# Mutating a nanobody against a DUF4833 domain-containing protein

The starting design was a 115-residue nanobody (VHH) that sat across strands and adjoining loops of its target, a DUF4833 domain-containing protein from the Chryseobacterium group.

Target sequence: MKLLLLFVCFISIQICKSQTNYPTPDKKGNHLFYIQHSDNHNTFMYDAVMDGKNISEKNPINIYRILYNENAEVKPLTMIQNSMAYGINFKKIDDNFFEFSLKGQKTLKLYLAFNNQQKPAVFLTVNGNKIYLEKMFIQLKNSGLKPSADYILLTGKDFETGKNVSEKVKI

Starting nanobody: QVQLQESGGGLVQAGGSLRLSCAVSGIDANKLTVYWYRQAPGKQRELVAIIFSPDMTYYADSAKGRFTISRDNTKNTVYLQMDNLKPEDTAVYYCNAGQGIKHYWGQGTQVTVSS

A model of the two together, with the target as the first chain:
């Protein structure tokens, strides 16, 4: 009993600690969602790009990093980060409506359109729920040169209730 | 297990109408994003329509104003109503659905529009 409780607490503490003390970036302007990983606090920011009142057709999402471990320095994606992982493949479905995916996870289809307050938002269906996405947390299997995802925790707002939700996708 | 079965294809004259059905089993269709794709001979598969929710439906330019995607929850079926059909609409039509990283495909139904 006591040893089992310590083991459960240790697992729970490690999962909570992987997100504990993580910074929450400012959600200003045309912010959509952000990505964080279990192995550091650096944050990948996804902001809508507007062309007047419309979402830009040529480049609908601007992606950059906030390096919280380096005084919150803002930097663009590296070429490898863009081409292999955090860049997007996207397709315009309609005016102000796009389907996209991360180059590192092509099977996770995401949608960009205006929400009910006429603000650009990202949404998807996951685990039977329809959500407005706010955050991805990527739990890594391994540290090193080529870490791989174990699961993705998707956090956002439920379409129907507006309540905070988290949905896990095993990779 | 989730399965998708298309039906309702066939031969129709230009200007006519067809209603395609995608019967969903193994899960409530309202828990999925459902797509209609089509593939004409020698062409790449292209998206035709999406239903995310009853109030969030989207259409490719080639389908706007002529096609309507809908869902009947009592029959667990997604429909594609195709009106004012043109010879260019001749294709195999596929139902596709997904949630998260999971995606499911039907086997397709042939639509042939004669001039």
């Amino acid at each position: 009993m006591k040893l089992l409780l310590l083991f459960v607490c240790f697992i729970s503490i490690q999962i909570c600690k992987s997100q504990t003390n993580y910074p929450t970036p400012d959600k200003k302007g045309n912010h959509l969602f952000y990505i964080q990983h279990s192995d550091n606090h650096n944050t990948f920011m996804y902001d809508a790009v507007m062309d007047g009142k419309n979402i830009s057709e040529k480049n609908p999402i601007n992606i950059y990093r906030i390096l919280y471990n380096e005084n919150a320095e803002v930097k663009p994606l590296t070429m490898i980060q863009n081409s292999m992982a955090y860049g997007i493949n996207f397709k315009k479905i309609d005016d102000n409506f796009f389907e996209f995916s991360l180059k590192g996870q092509k099977t996770l289809k995401l949608y960009l359109a205006f929400n009910n307050q006429q603000k650009p938002a990202v949404f998807l269906t996951v685990n039977g729920n329809k959500i407005y996405l706010e955050k991805m947390f990527i739990q890594l299997k391994n540290s090193g040169l080529k870490p791989s995802a174990d699961y993705i925790l998707l956090t956002g707002k439920d379409f129907e209730t507006g309540k905070n939700v988290s949905e896990k996708v095993k990779i | 297990q989730v399965q998708l079965q298309e039906s309702g294809g066939g031969l129709v004259q230009a200007g006519g109408s067809l209603r395609l059905s995608c019967a969903v089993s193994g899960i409530d269709a309202n828990k999925l994003t459902v797509y209609w794709y089509r593939q004409a001979p020698g062409k790449q598969r292209e998206l035709v329509a999406i239903i995310f929710s009853p109030d969030m439906t989207y259409y490719a330019d080639s389908a706007k104003g002529r096609f309507t995607i809908s869902r009947d929850n009592t029959k667990n079926t997604v429909y594609l109503q195709m009106d004012n059909l043109k010879p260019e609409d001749t294709a195999v039509y596929y139902c596709n659905a997904g949630q998260g990283i999971k995606h499911y495909w039907g086997q397709g139904t042939q639509v042939t529009v004669s001039s």

Every structure and binding effect here was computed rather than measured. Numbering runs sequentially along each chain, without an antibody scheme.

In the binder's CDR2, I50, F52, M56 and Y58 covered a largely hydrophobic surface including target I93, F97, F123 and F159. CDR1 hydrogen-bonded to target Y111, T125 and K130. In CDR3, G100 paired its backbone with that of target T125, and I101 lay against target L108 and V169. Framework K64 formed a salt bridge with target D94, which also had the binder's like-charged D61 nearby.

## 1. F52Y

The predicted affinity of F52Y was severely compromised. Binder F52 had nestled among target F123, L124, T125, K130 and F159, whereas the mutant could not be placed reliably. The extra hydroxyl may have lacked room or a hydrogen-bonding partner. The starting design remained the running best.

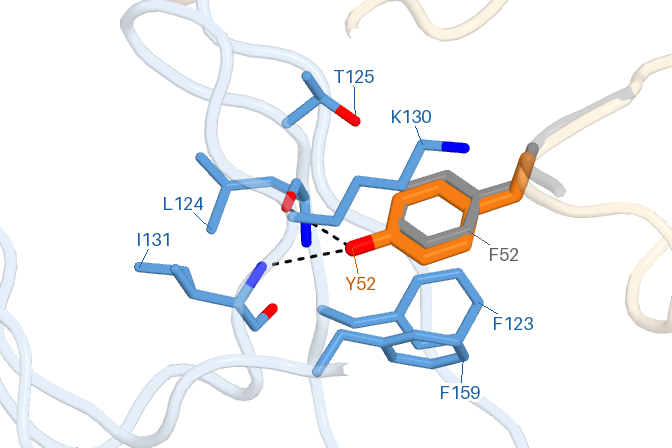
F52Y, with the old side chain gray, the new one orange, and target residues including F123, K130 and F159 blue. Throughout, dashed lines are the polar contacts of just the one model drawn; the discussion ignores those that don't recur across predictions.

## 2. M56V

The M56V mutant was classed as strongly affinity-reducing in the prediction and was dropped. Methionine had reached target F123 and F159, and with valine no dependable pose emerged. A shorter, branched side chain plausibly covered those rings less well in this background.

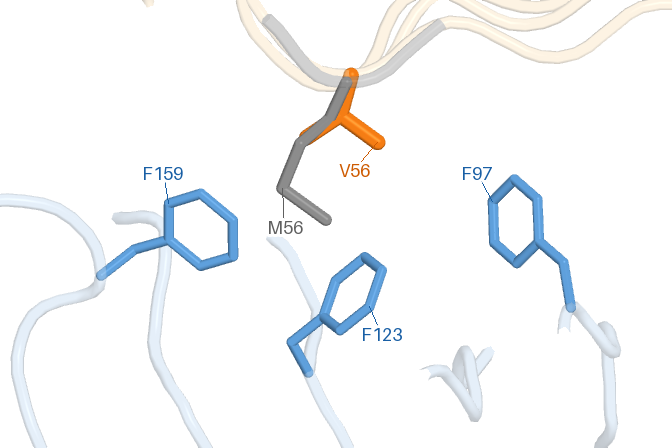
M56V beside target F97, F123 and F159.

## 3. K31L and M56Y

If K31L and M56Y were applied together, binding was expected to fall sharply, so neither was kept. Binder K31 had rested on target G128, and M56 on target F123 and F159. The mutant's placement was uncertain, and I could not separate the lost charge at 31 from the added bulk at 56.

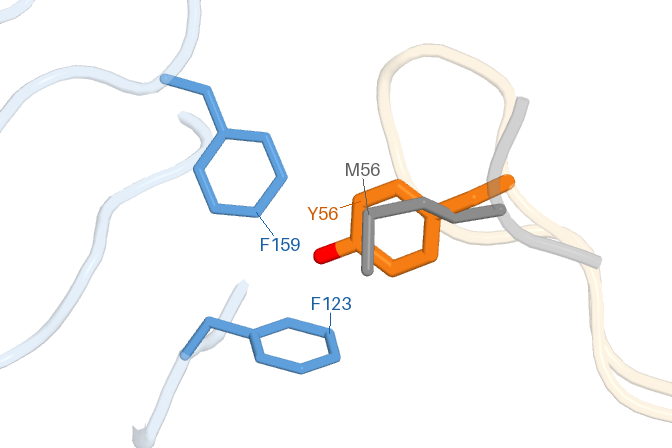
M56Y laid onto the earlier design's pose, with target F123 and F159.

## 4. V34N

With V34N, the modelled association seemed to improve, making this the running best. Neither valine nor asparagine at this CDR1 position touched the target consistently, but binder L32 gained a backbone hydrogen bond to target K130. That suggested an indirect effect through the loop's shape.

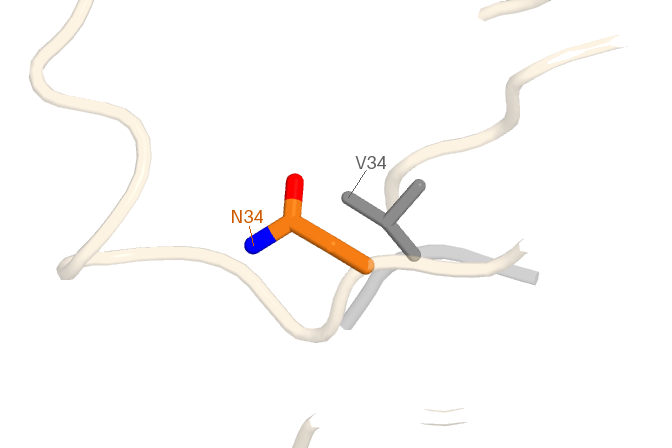
V34N, with no target residue near enough to draw.

## 5. I50D and G100L

My reading of the prediction was that I50D with G100L greatly weakened binding, and the pair was discarded. Binder I50 had contacted target F97, while G100 had bonded to the backbone of target T125. The mutant gave no trustworthy pose. Burying a carboxylate beside an aromatic ring is usually costly, though I50D was never tested alone.

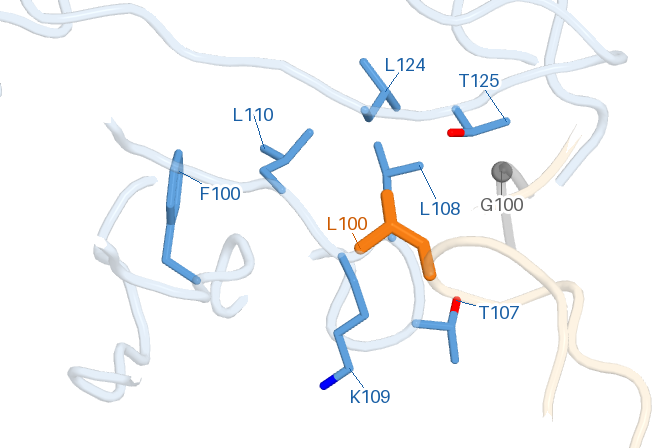
Binder G100L laid onto the earlier design's pose, near target L108, L124 and T125.

## 6. G98V and G100L

The change was G98V plus G100L, and the binder's predicted hold became tighter. Position 100 traded its backbone bond with target T125 for side-chain packing against target E167 and V169. Binder G98 had only grazed T125, and V98 had no consistent partner.

Elsewhere, binder M56 gained contact with target K130, binder N30 and L32 lost their backbone bonds to it, and binder Q99 came away from target T125. New packing may have outweighed those losses, but neither mutation could be credited alone. Both joined the running best.

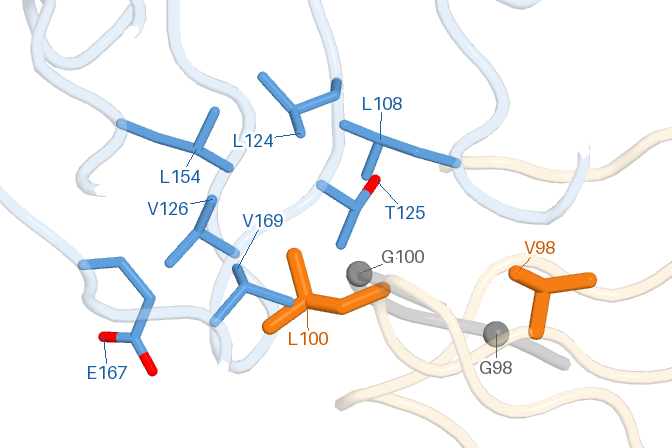
G100L and G98V with target residues including T125, E167 and V169.

## 7. Y58K

Predicted affinity improved with Y58K, which was carried forward. Tyrosine had leaned on target F97. Lysine kept that contact, reached target I93 and formed a salt bridge with target D94. Its hydrocarbon stem and charged tip seemed well matched to a greasy patch bordered by an acid. Binder K31 also gained a backbone bond to target G128, and binder M56 picked up target F97.

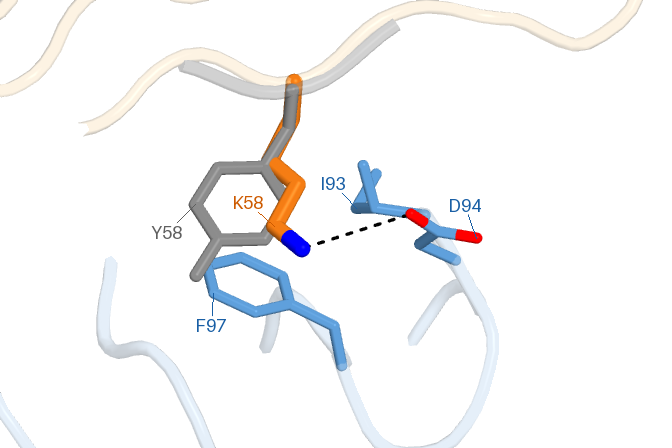
Y58K beside target I93, D94 and F97.

## 8. Q99N

The Q99N mutant was computed to be affinity-reducing and was set aside. Binder Q99 had no lasting contact by this stage, while the shorter asparagine hydrogen-bonded to target N127, and binder L100 gained packing with target V126. These gains did not explain the decline.

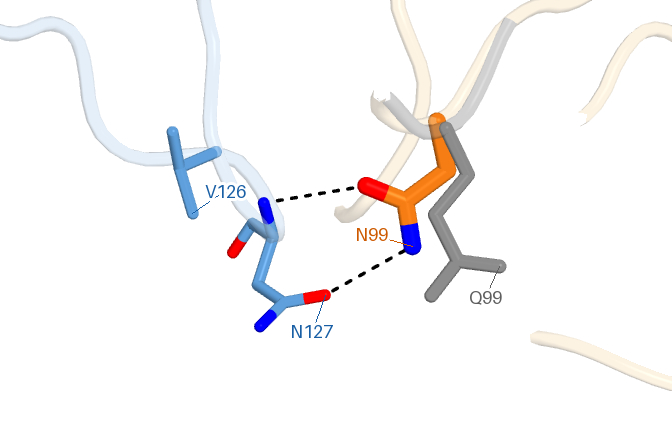
Q99N beside target V126 and N127.

## 9. L32A

If L32A was applied, binding was predicted to stay about flat, so the running best kept leucine. Neither residue engaged the target steadily, which probably made the trimming tolerable. Binder K31 gained packing against target G128, without evident benefit.

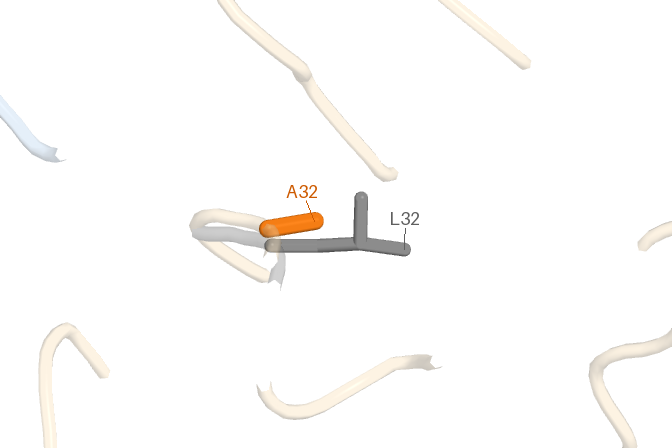
L32A, with no target residue within drawing distance.

## 10. D55S and Q99N

With D55S and Q99N, the modelled association seemed to deteriorate, and neither was retained. Binder position 55 had no regular partner before or after. Unlike Q99, N99 bonded to both the backbone and side chain of target N127, and binder L100 again reached target V126. The contacts left the loss unexplained, and removing the charge at 55 did not rescue Q99N.

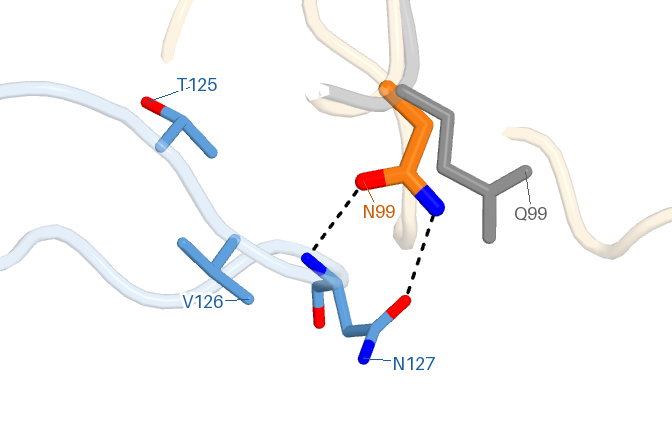
Q99N with target T125, V126 and N127.

## 11. M56V

Going by the prediction, I took M56V to weaken binding in this background too, so methionine stayed. It had spanned target F97, F123 and K130, whereas valine merely brushed K130. Lost hydrophobic coverage was the likely cost.

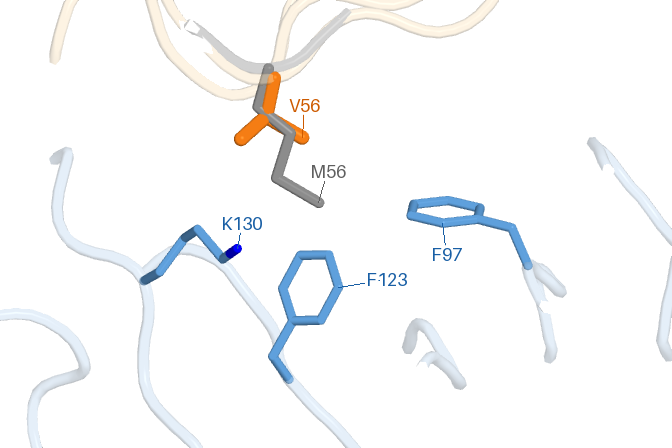
M56V near target F97, F123 and K130.

## 12. L100F

The change was L100F, and the predicted hold became looser. Leucine had contacted target E167 and V169. Phenylalanine reached target L108, L124, V126, I152, L154 and V169, with backbone bonds to target K109 and T125.

Binder N30 and L32 regained their bonds to target K130, but binder K31 exchanged its N127 contact and G128 bond for simple packing on G128, and binder F52 lost target F97. The ring may have shifted the binder's seating, although the contacts gave no clear explanation. The running best kept leucine.

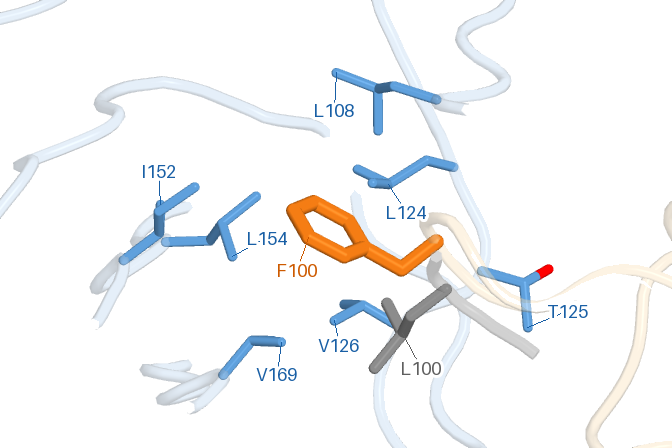
L100F among target L108, L124, V126, I152, L154 and V169.

## 13. K31R

Predicted affinity was essentially unaltered by K31R, which was not adopted. Arginine preserved lysine's packing on target N127 and its backbone bond with target G128, adding a hydrogen bond to N127. Competition from water may have left that bond worth little.

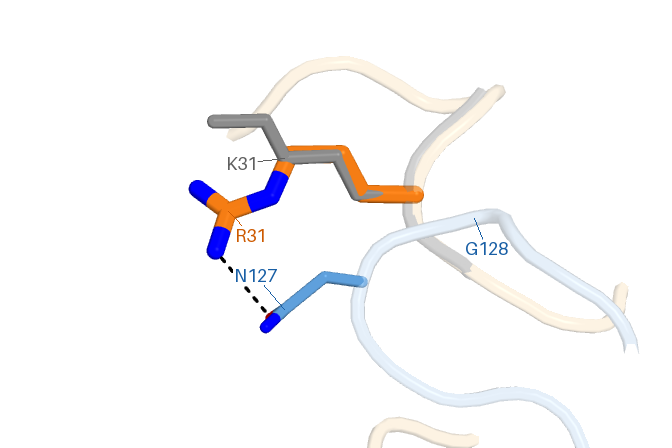
K31R beside target N127 and G128.

## 14. M56V, Q99N and L100G

The mutant combining M56V, Q99N and L100G was classed as affinity-enhancing in the prediction and became the running best. Restored G100 gave up packing on target E167 and V169 and recovered the backbone bond with target T125. Where Q99 had been unengaged, N99 rested on target N127 and bonded to the backbones of N127 and G128. V56 contacted target F97 and F159, in place of methionine's F97, F123 and K130.

Binder N30 and L32 bonded to target K130 again, K31 was left simply resting on target G128, and F52 lost target F97. M56V and Q99N had each lowered predicted binding alone, so glycine perhaps allowed a seating that suited shorter side chains. It could not be the whole story, because M56V had also fared badly in the starting design, which carried G100.

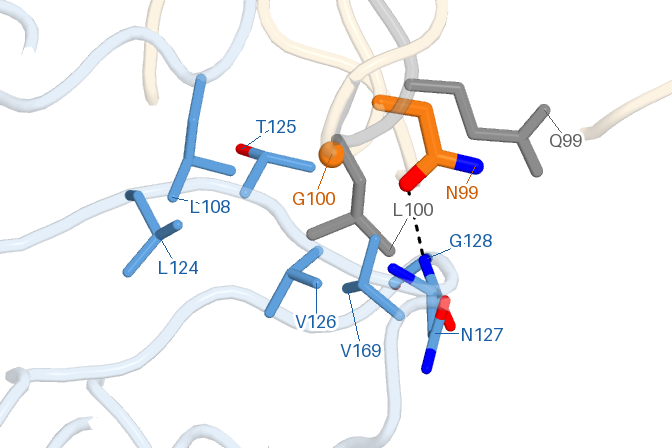
L100G and Q99N with target residues including T125, N127 and G128.

## 15. L32R and I101L

If L32R and I101L were applied, binding was expected to drop steeply, and both were rejected. Binder position 32 lost its backbone bond to target K130, with arginine only skimming target T125, G128 and K130. L101 retained target Q105, L108 and V169 but lost T107. Binder T33 and F52 gained packing on target Y111, and N99 on target V126, while F52 left T125. Either a positive charge near K130 or the altered branching at 101 could have disturbed the fit.

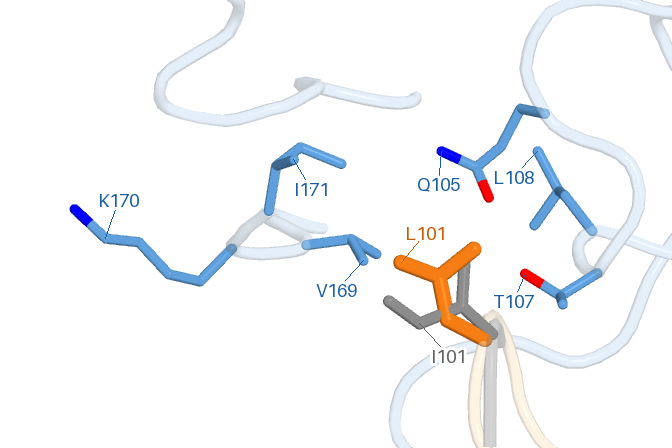
I101L with target residues including Q105, T107, L108 and V169.

## 16. K58R

With K58R, the modelled association seemed to hold, and lysine stayed. Both side chains lay against target D94 and F97 and formed the D94 salt bridge, suggesting that either long, positive residue could serve.

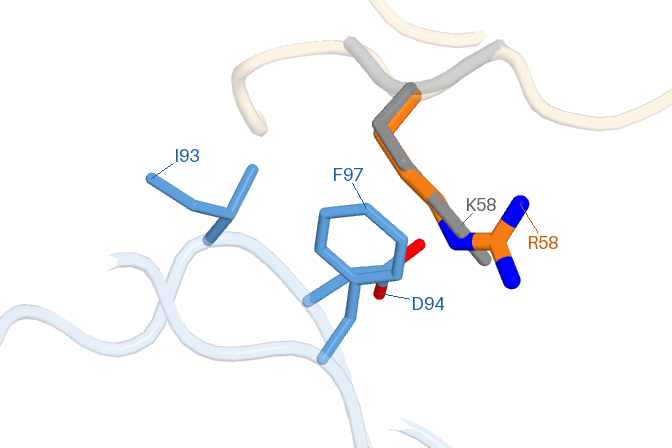
K58R beside target I93, D94 and F97.

## The overall best design

Mutant 14 was the overall best, differing from the start by V34N, M56V, Y58K, G98V and Q99N. Its predicted binding was far better than the starting design's, and its interface was modelled with confidence.

Final sequence: QVQLQESGGGLVQAGGSLRLSCAVSGIDANKLTNYWYRQAPGKQRELVAIIFSPDVTKYADSAKGRFTISRDNTKNTVYLQMDNLKPEDTAVYYCNAVNGIKHYWGQGTQVTVSS

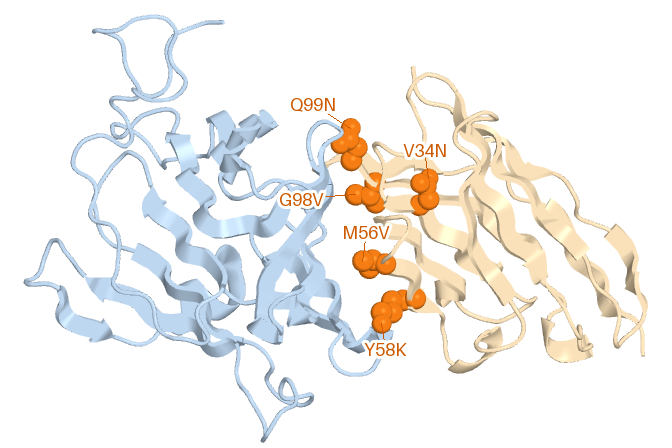
The final complex, with the target pale blue, the binder pale orange, and side chains that differ from the start as orange spheres.

## What this target wants from a binder

The predictions favored hydrophobic coverage by CDR2, with F52 against target F123 and F159, and I50 against target I93. Beside that patch, they favored lysine or arginine at binder position 58, joining K64 at target D94.

Along target T125 to K130, the favored design relied on hydrogen bonds from the binder's N30, L32 and G100 backbones and from T33 and N99. Binder Y35 met target Y111, while I101 and H103 covered the loop around target T107. N34 appeared to help indirectly, and V98, which ended up against target K109, was never tested alone. V56, N99 and G100 were favored as a set, whereas with L100 the predictions preferred M56 and Q99.

The predictions argued against tyrosine at binder position 52, phenylalanine at 100, and the pairs K31L/M56Y, I50D/G100L and L32R/I101L. They also cautioned against choosing a side chain just for its extra contacts, since several mutants gained contacts while predicted binding stayed level or fell.